A nanobody against a Burkholderiales transcriptional regulator, one mutation at a time

The starting design is a 125-residue nanobody that sets all three CDRs against a patch of helices and loops on a transcriptional regulator from Burkholderiales. Every structure and binding outcome described here is computed, and none has been measured.

The target, which may be one domain of the full protein: MEKLLAFLNSLPKAERLELVTRCETSEGYLRKAISKRQKLGESLCINLDRESRGAVRCEDLRPDVDWAYLRSTQAPAPAQAPAAGEVDHG

The starting nanobody: EVQLVESGGGLVQPGGSLRLSCAASGFNFEFFDMSWVRQAPGKGLEWVATIYPRGSEKYYVDSVKGRFTISRDNAKKSLYLQMNSLRAEDTAVYYCARVYPGSPPPPSGIDYSHRGQGTLVTVSS

This is the structural model for those sequences.
């Protein structure tokens, strides 16, 4: 989480807003999670990794998750996904 | 202050090689995509290559694929472009550029306002 804080602080305000919006979250939520040492959801970790272009990795955010296993498998064929919701607030 | 200083340009014959370097300072280099762009005489800027912060993800314009290799060393805050099999059409001023994370994928989204002064590569017999 320290790396996430340093990363957020390295961005200008406009670029930070665009990044958190693409991650389907908010700066306020992320800063609160850092301050409270709250675990980020896995989908949010993936979004942050993708949108930061790997500057902040899933392994940095949630070292308790076996990301290495997931990276070692081939993507399955496309299938219908169930509907899923994520709480976000801006 | 953000600074990007390119070096390694020069005059080379077709088929030759050059290695460009870019020294970065004044920002957290490891958090940013880095790109090489070039400007041929009398032309606009052309995107050449991009490397993501992790260093393993690399993208190239089609005209340089297989000839150019982008790399970075985050500990040294340095970006590199190895140029092999150079052609006359590669003649240009080459710039390194910083790209904020979350910008559109290359070739889009490059913020040319954060680039160095350039290094000239001339490919001529």

Numbering runs sequentially along each chain and follows no antibody scheme. In CDR1, F31 lies against target K3, A6, F7 and A55. Much of the remaining interface gathers around target R53, which forms a salt bridge with binder D33, a hydrogen bond with binder Y52 and a backbone hydrogen bond with binder S103. Binder Y52 and P53 also lean on that arginine, and P53 reaches target A55. Binder R54 rests against target R57, close to its positive charge and that of target R71. In CDR3, Y100 meets target P12 and E15, while P101 meets target F7, L11 and S52. Each candidate is compared with the parent, meaning the best design up to that point.

Variant Y100R behaves as an improved binder in the prediction. The CDR3 tyrosine lies against target P12 and E15, whereas the arginine finds no steady partner, and binder P101 loses touch with target F7. A positive charge may suit the neighbourhood of target E15 and E18, but the contacts themselves do not explain the gain. Y100R is carried forward.

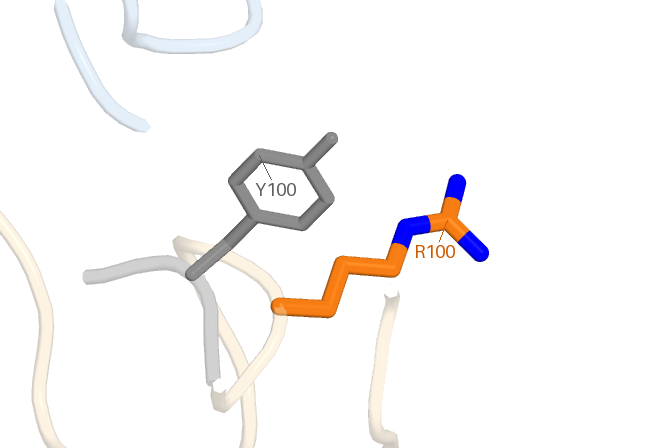
Y100R, with the old binder laid onto the new pose, the old side chain gray and the new one orange; target residues, blue in close-ups, are too distant to be drawn here. These views use one predicted model apiece and draw its polar contacts as dashes; the discussion ignores those that don't recur across predictions.

Per the model, binding after Y52Q moves sharply downward relative to the parent. The CDR2 tyrosine rests against target R53, and with glutamine the nanobody can no longer be placed reliably. An aromatic ring offers an arginine a broad, flat surface, which a flexible amide probably cannot replace.

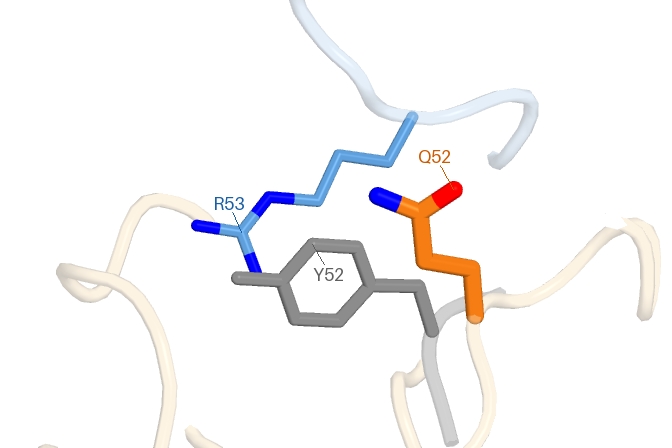
Y52Q in close-up with target R53.

The Y52D variant's predicted affinity for the target decreases steeply. Aspartate could in principle pair with target R53, the residue the tyrosine leans on, yet no dependable complex emerges. The likely lesson is that a complementary charge on a short side chain does not make up for the ring's reach and surface.

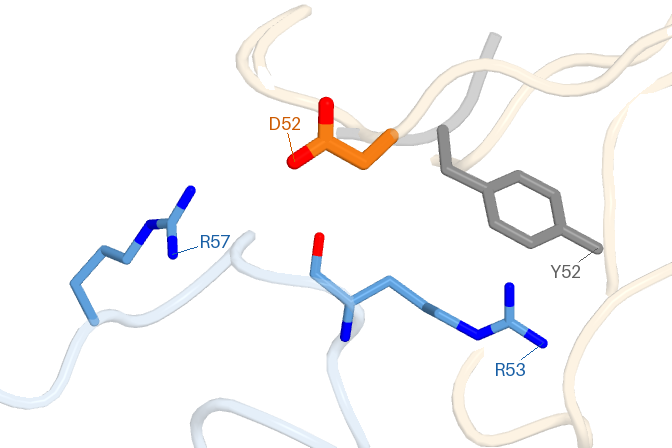
Y52D, drawn with target R53 and R57.

What D33Y does to modelled binding is weaken it greatly. The mutation removes the carboxylate that forms CDR1's salt bridge with target R53 and installs a bulky ring. The resulting pose is too uncertain to read contacts from, so this candidate alone cannot distinguish lost charge from crowding.

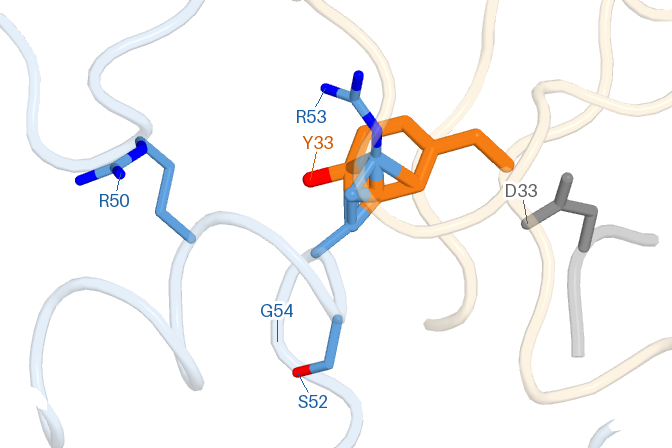
D33Y alongside target R50, S52, R53 and G54.

Consider F31Y, which is predicted to make binding much worse. In the parent, this CDR1 phenylalanine nestles among target K3, A6, F7 and A55. Adding just a hydroxyl leaves the model without a convincing arrangement of the two chains. Presumably this largely nonpolar patch has no room or no hydrogen-bond partner for it.

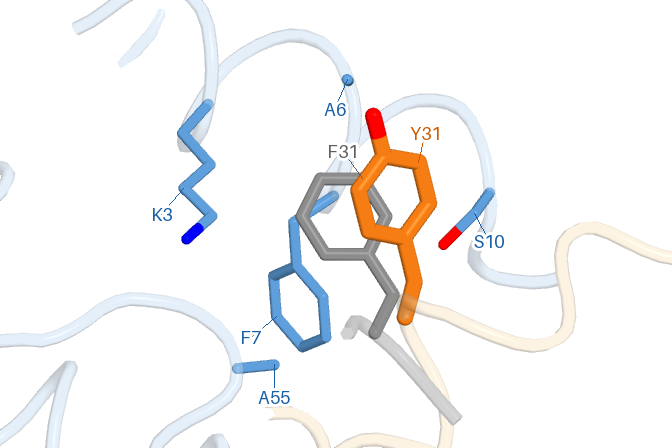
F31Y with target K3, A6, F7, S10 and A55.

The computed interaction between the target and the R54S variant suffers. Although it sits near the like charge of target R57, the parent's CDR2 arginine is well occupied. It forms a salt bridge with target D49, hydrogen-bonds to that residue's backbone, shares a main-chain hydrogen bond with target R53, and lies along target R53 and G54. Serine keeps only the G54 contact. Binder F31 picks up target S10, but that apparently falls short of what the long side chain supplies.

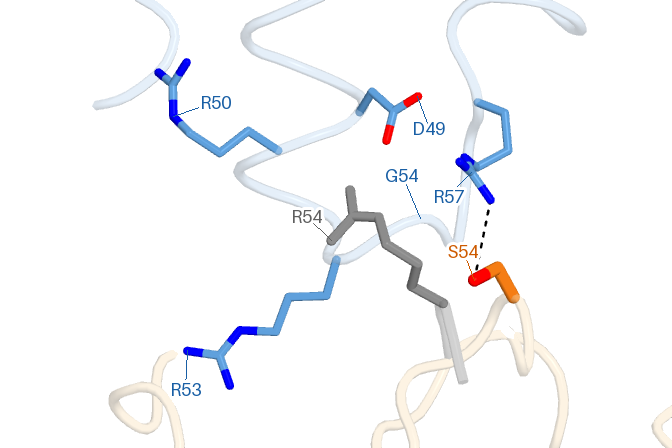
R54S, shown with target D49, R50, R53, G54 and R57.

Variant P101V behaves as a greatly improved binder in the model. In the parent, this CDR3 proline contacts target P12. Valine instead settles against target F7, L11 and L19 and makes a backbone hydrogen bond to target E15. Replacing proline frees a backbone NH and supplies a branched hydrophobic side chain, and both plausibly help here. CDR1 also engages more fully, with N28 and F31 meeting target S10 and F32 meeting target L11. The parent is now Y100R/P101V.

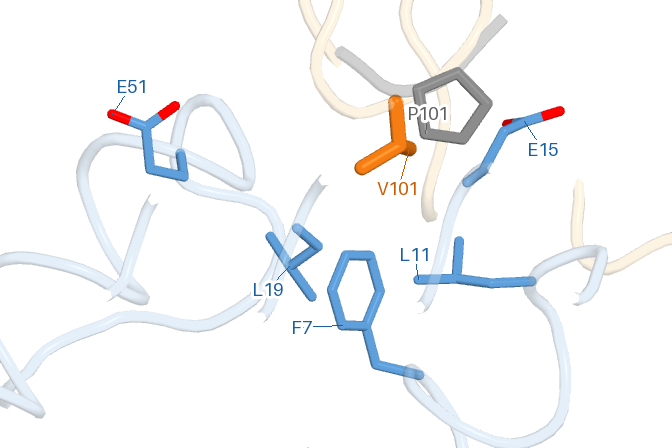
P101V with target F7, L11, E15, L19 and E51, the old binder laid onto the new pose.

Per the model, binding after R100H moves downward from the parent. Histidine keeps the arginine's contact with target E15 and adds a hydrogen bond to target E18, while binder G102 gains a backbone hydrogen bond to target R53. Against that, binder V101 loses target F7, and histidine is mostly neutral beside these glutamates. Either loss could outweigh the added hydrogen bonds.

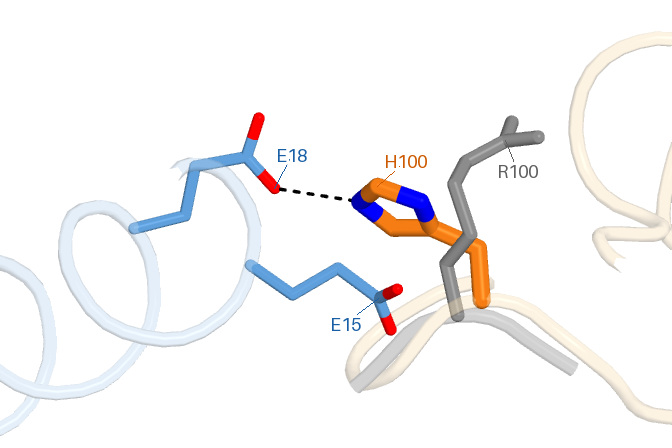
R100H beside target E15 and E18.

The Y52L variant's affinity for the target is predicted to decrease. Leucine still rests against target R53, as the tyrosine does. Over in CDR3, G102 gains a backbone hydrogen bond to target R22 and V101 parts from target F7. Taken with the glutamine and aspartate results, which come from an earlier parent, this suggests that hydrophobic bulk does some of the job at binder position 52 and that tyrosine does it better.

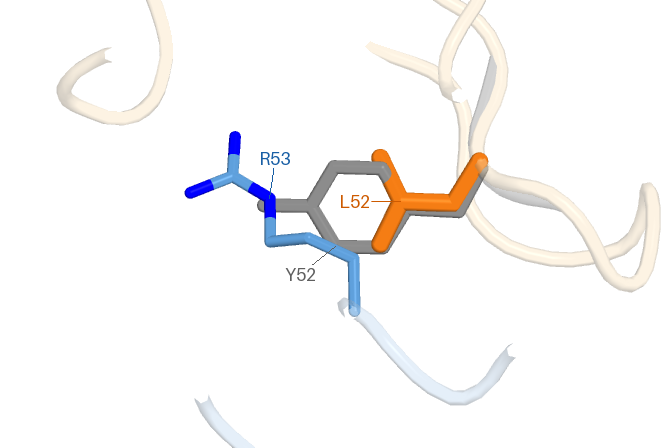
Y52L and target R53, with the old binder superimposed on the new pose.

What P104W does to predicted binding is weaken it severely. The parent's CDR3 proline makes a backbone hydrogen bond to target R53, a residue the tryptophan only grazes. The pose shifts, and binder V101 comes away from target F7 and L19. Proline may hold the loop in a shape that presents the valine, or the indole may simply be too large to fit.

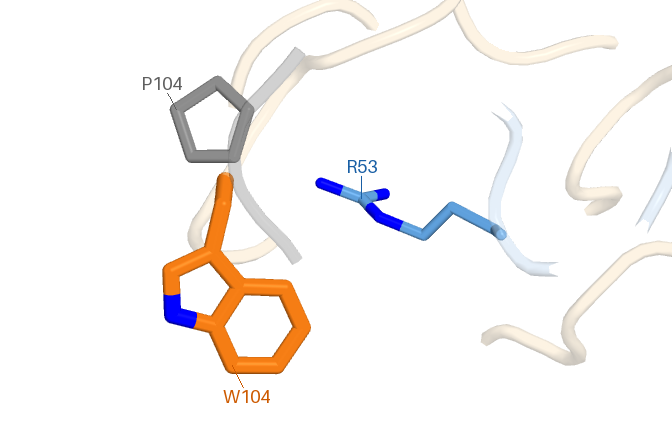
A close view of P104W with target R53.

Consider F31M, which worsens binding in the model. The phenylalanine spans target K3, A6, F7 and S10, whereas methionine retains only A6 and F7. In CDR3, V101 adds contact with target E15 and G102 a backbone hydrogen bond to target R22, without making up the difference. With tyrosine also disfavoured, this helical surface seems to prefer a flat, wholly nonpolar ring.

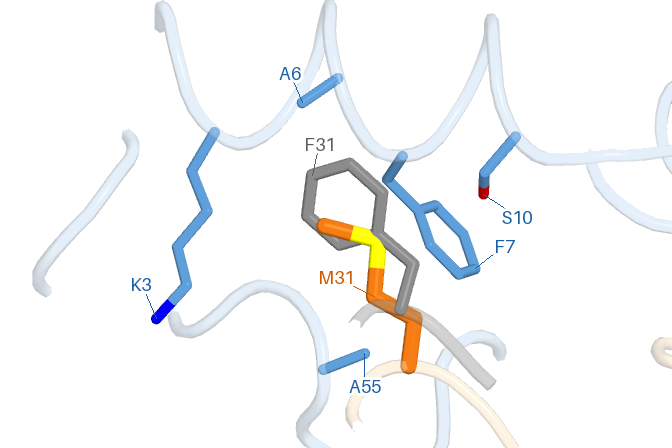
F31M among target K3, A6, F7, S10 and A55.

The modelled interaction between the target and the R54D variant suffers badly. The binder's arginine lies against target G54 and R57, and aspartate trades that packing for a salt bridge with R57. Binder R100 also gains a salt bridge with target E18, while binder V101 gains target E15 and loses target F7. On charge alone this looks attractive. Since serine also does worse than arginine, the likelier reading is that length and packing count for more here than relief of repulsion.

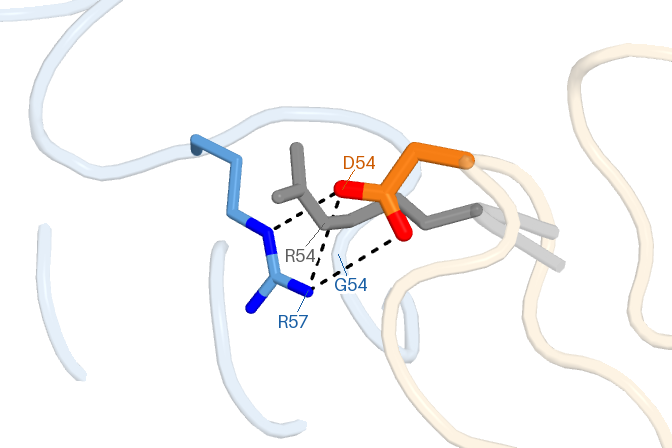
R54D, drawn with target G54 and R57.

Variant D33S is predicted to behave as an improved binder. The aspartate presses against target R53 and forms a salt bridge with it, whereas serine hardly reaches it, and binder R54 now comes near the like charge of target K3. These contacts do not account for the gain. Set beside D33Y, the result suggests that small size matters more than charge at this CDR1 position. The parent becomes D33S/Y100R/P101V.

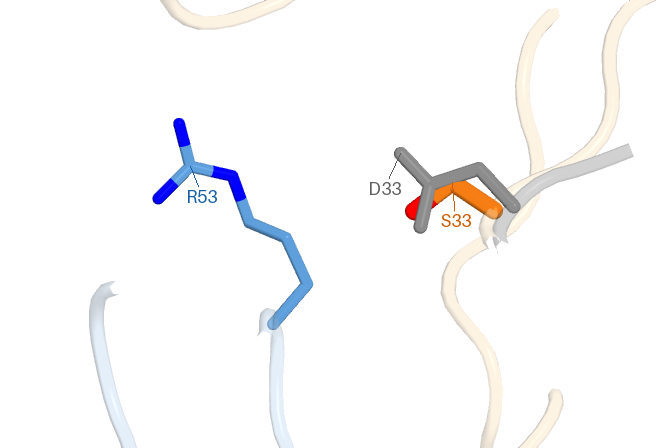
D33S in close-up with target R53.

Per the model, binding after V99N moves neither up nor down to any clear degree. The CDR3 valine only brushes target E15, and asparagine has no consistent contact, as fits a position on the margin of the interface. The salt bridge between binder R98 and target E15 disappears at no evident cost. The parent keeps its valine.

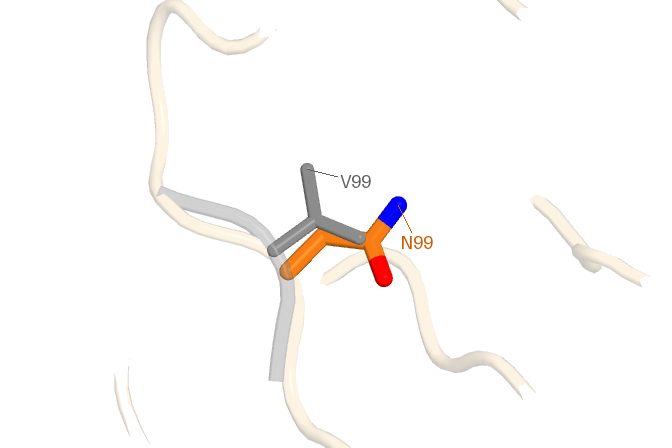
V99N, with no target residue near enough to be drawn.

The P53V variant's computed affinity for the target decreases sharply. The CDR2 proline touches target R53 and A55, and valine holds on to A55 alone. Next door, binder R54 loses target G54, while binder D111 ends up near the like charge of target E15. The proline's constrained ring probably shapes CDR2 to fit this target loop, so the same exchange that helps at binder position 101 is costly here.

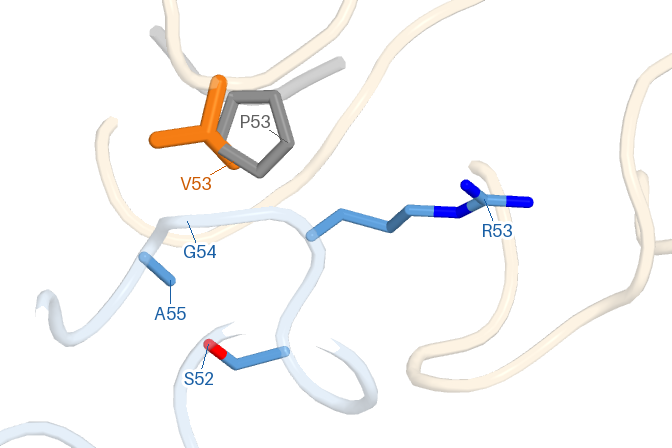
P53V with target S52, R53, G54 and A55.

What R98W does to binding, as modelled, is weaken it greatly. The arginine at the base of CDR3 forms a salt bridge with target E15, while tryptophan makes no lasting target contact. Binder R54 is no longer near target K3, but that brings no rescue. Because V99N loses the same salt bridge with little effect, the damage may owe more to the indole's bulk or to the loss of positive charge than to that particular bond.

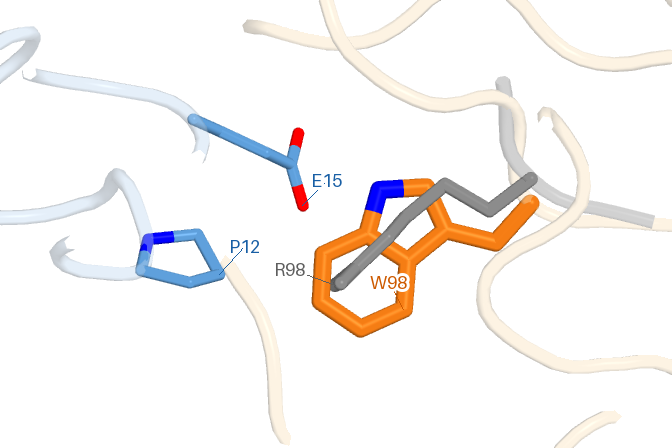
R98W alongside target P12 and E15.

The best design overall is D33S/Y100R/P101V, which has a confidently modelled interface and is predicted to bind far better than the starting nanobody.

Its sequence: EVQLVESGGGLVQPGGSLRLSCAASGFNFEFFSMSWVRQAPGKGLEWVATIYPRGSEKYYVDSVKGRFTISRDNAKKSLYLQMNSLRAEDTAVYYCARVRVGSPPPPSGIDYSHRGQGTLVTVSS

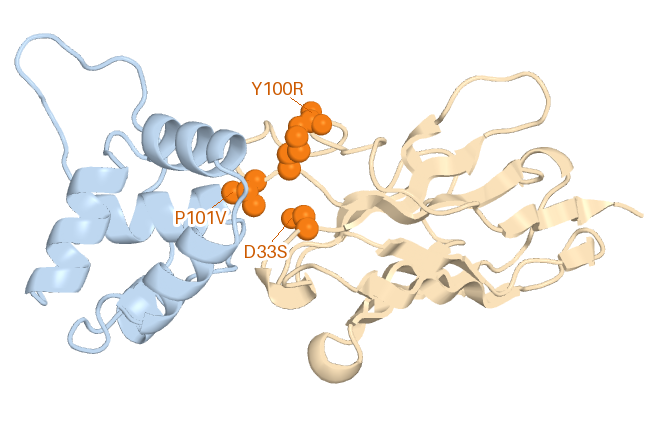
The whole final complex, with the target pale blue, the binder pale orange and the side chains changed by D33S/Y100R/P101V as orange spheres.

The predictions favour a binder that covers the target's nonpolar helical surface while holding the loop around target R53. On the helical side, they favour phenylalanine at binder position 31, against target K3, A6, F7 and S10, with binder N28 and F32 alongside. At binder position 101 they favour a branched hydrophobic residue, valine, which in the final complex meets target L11, E15 and L19 and makes a backbone hydrogen bond to E15. Near that glutamate, arginine is the preferred side chain among those tried at binder positions 98 and 100.

On the loop side, the predictions favour the aromatic ring of binder Y52, the rigid P53 and the long R54, even with like charges nearby. Binder S103 adds a backbone hydrogen bond to target R53, and a small serine serves best at binder position 33. The changes to avoid are large aromatics at binder positions 33, 98 and 104, a hydroxyl or a flexible chain at 31, loss of the ring at 52 or 53, and short side chains at 54. In these models, a new salt bridge or hydrogen bond is generally a poor trade when it comes at the expense of close packing.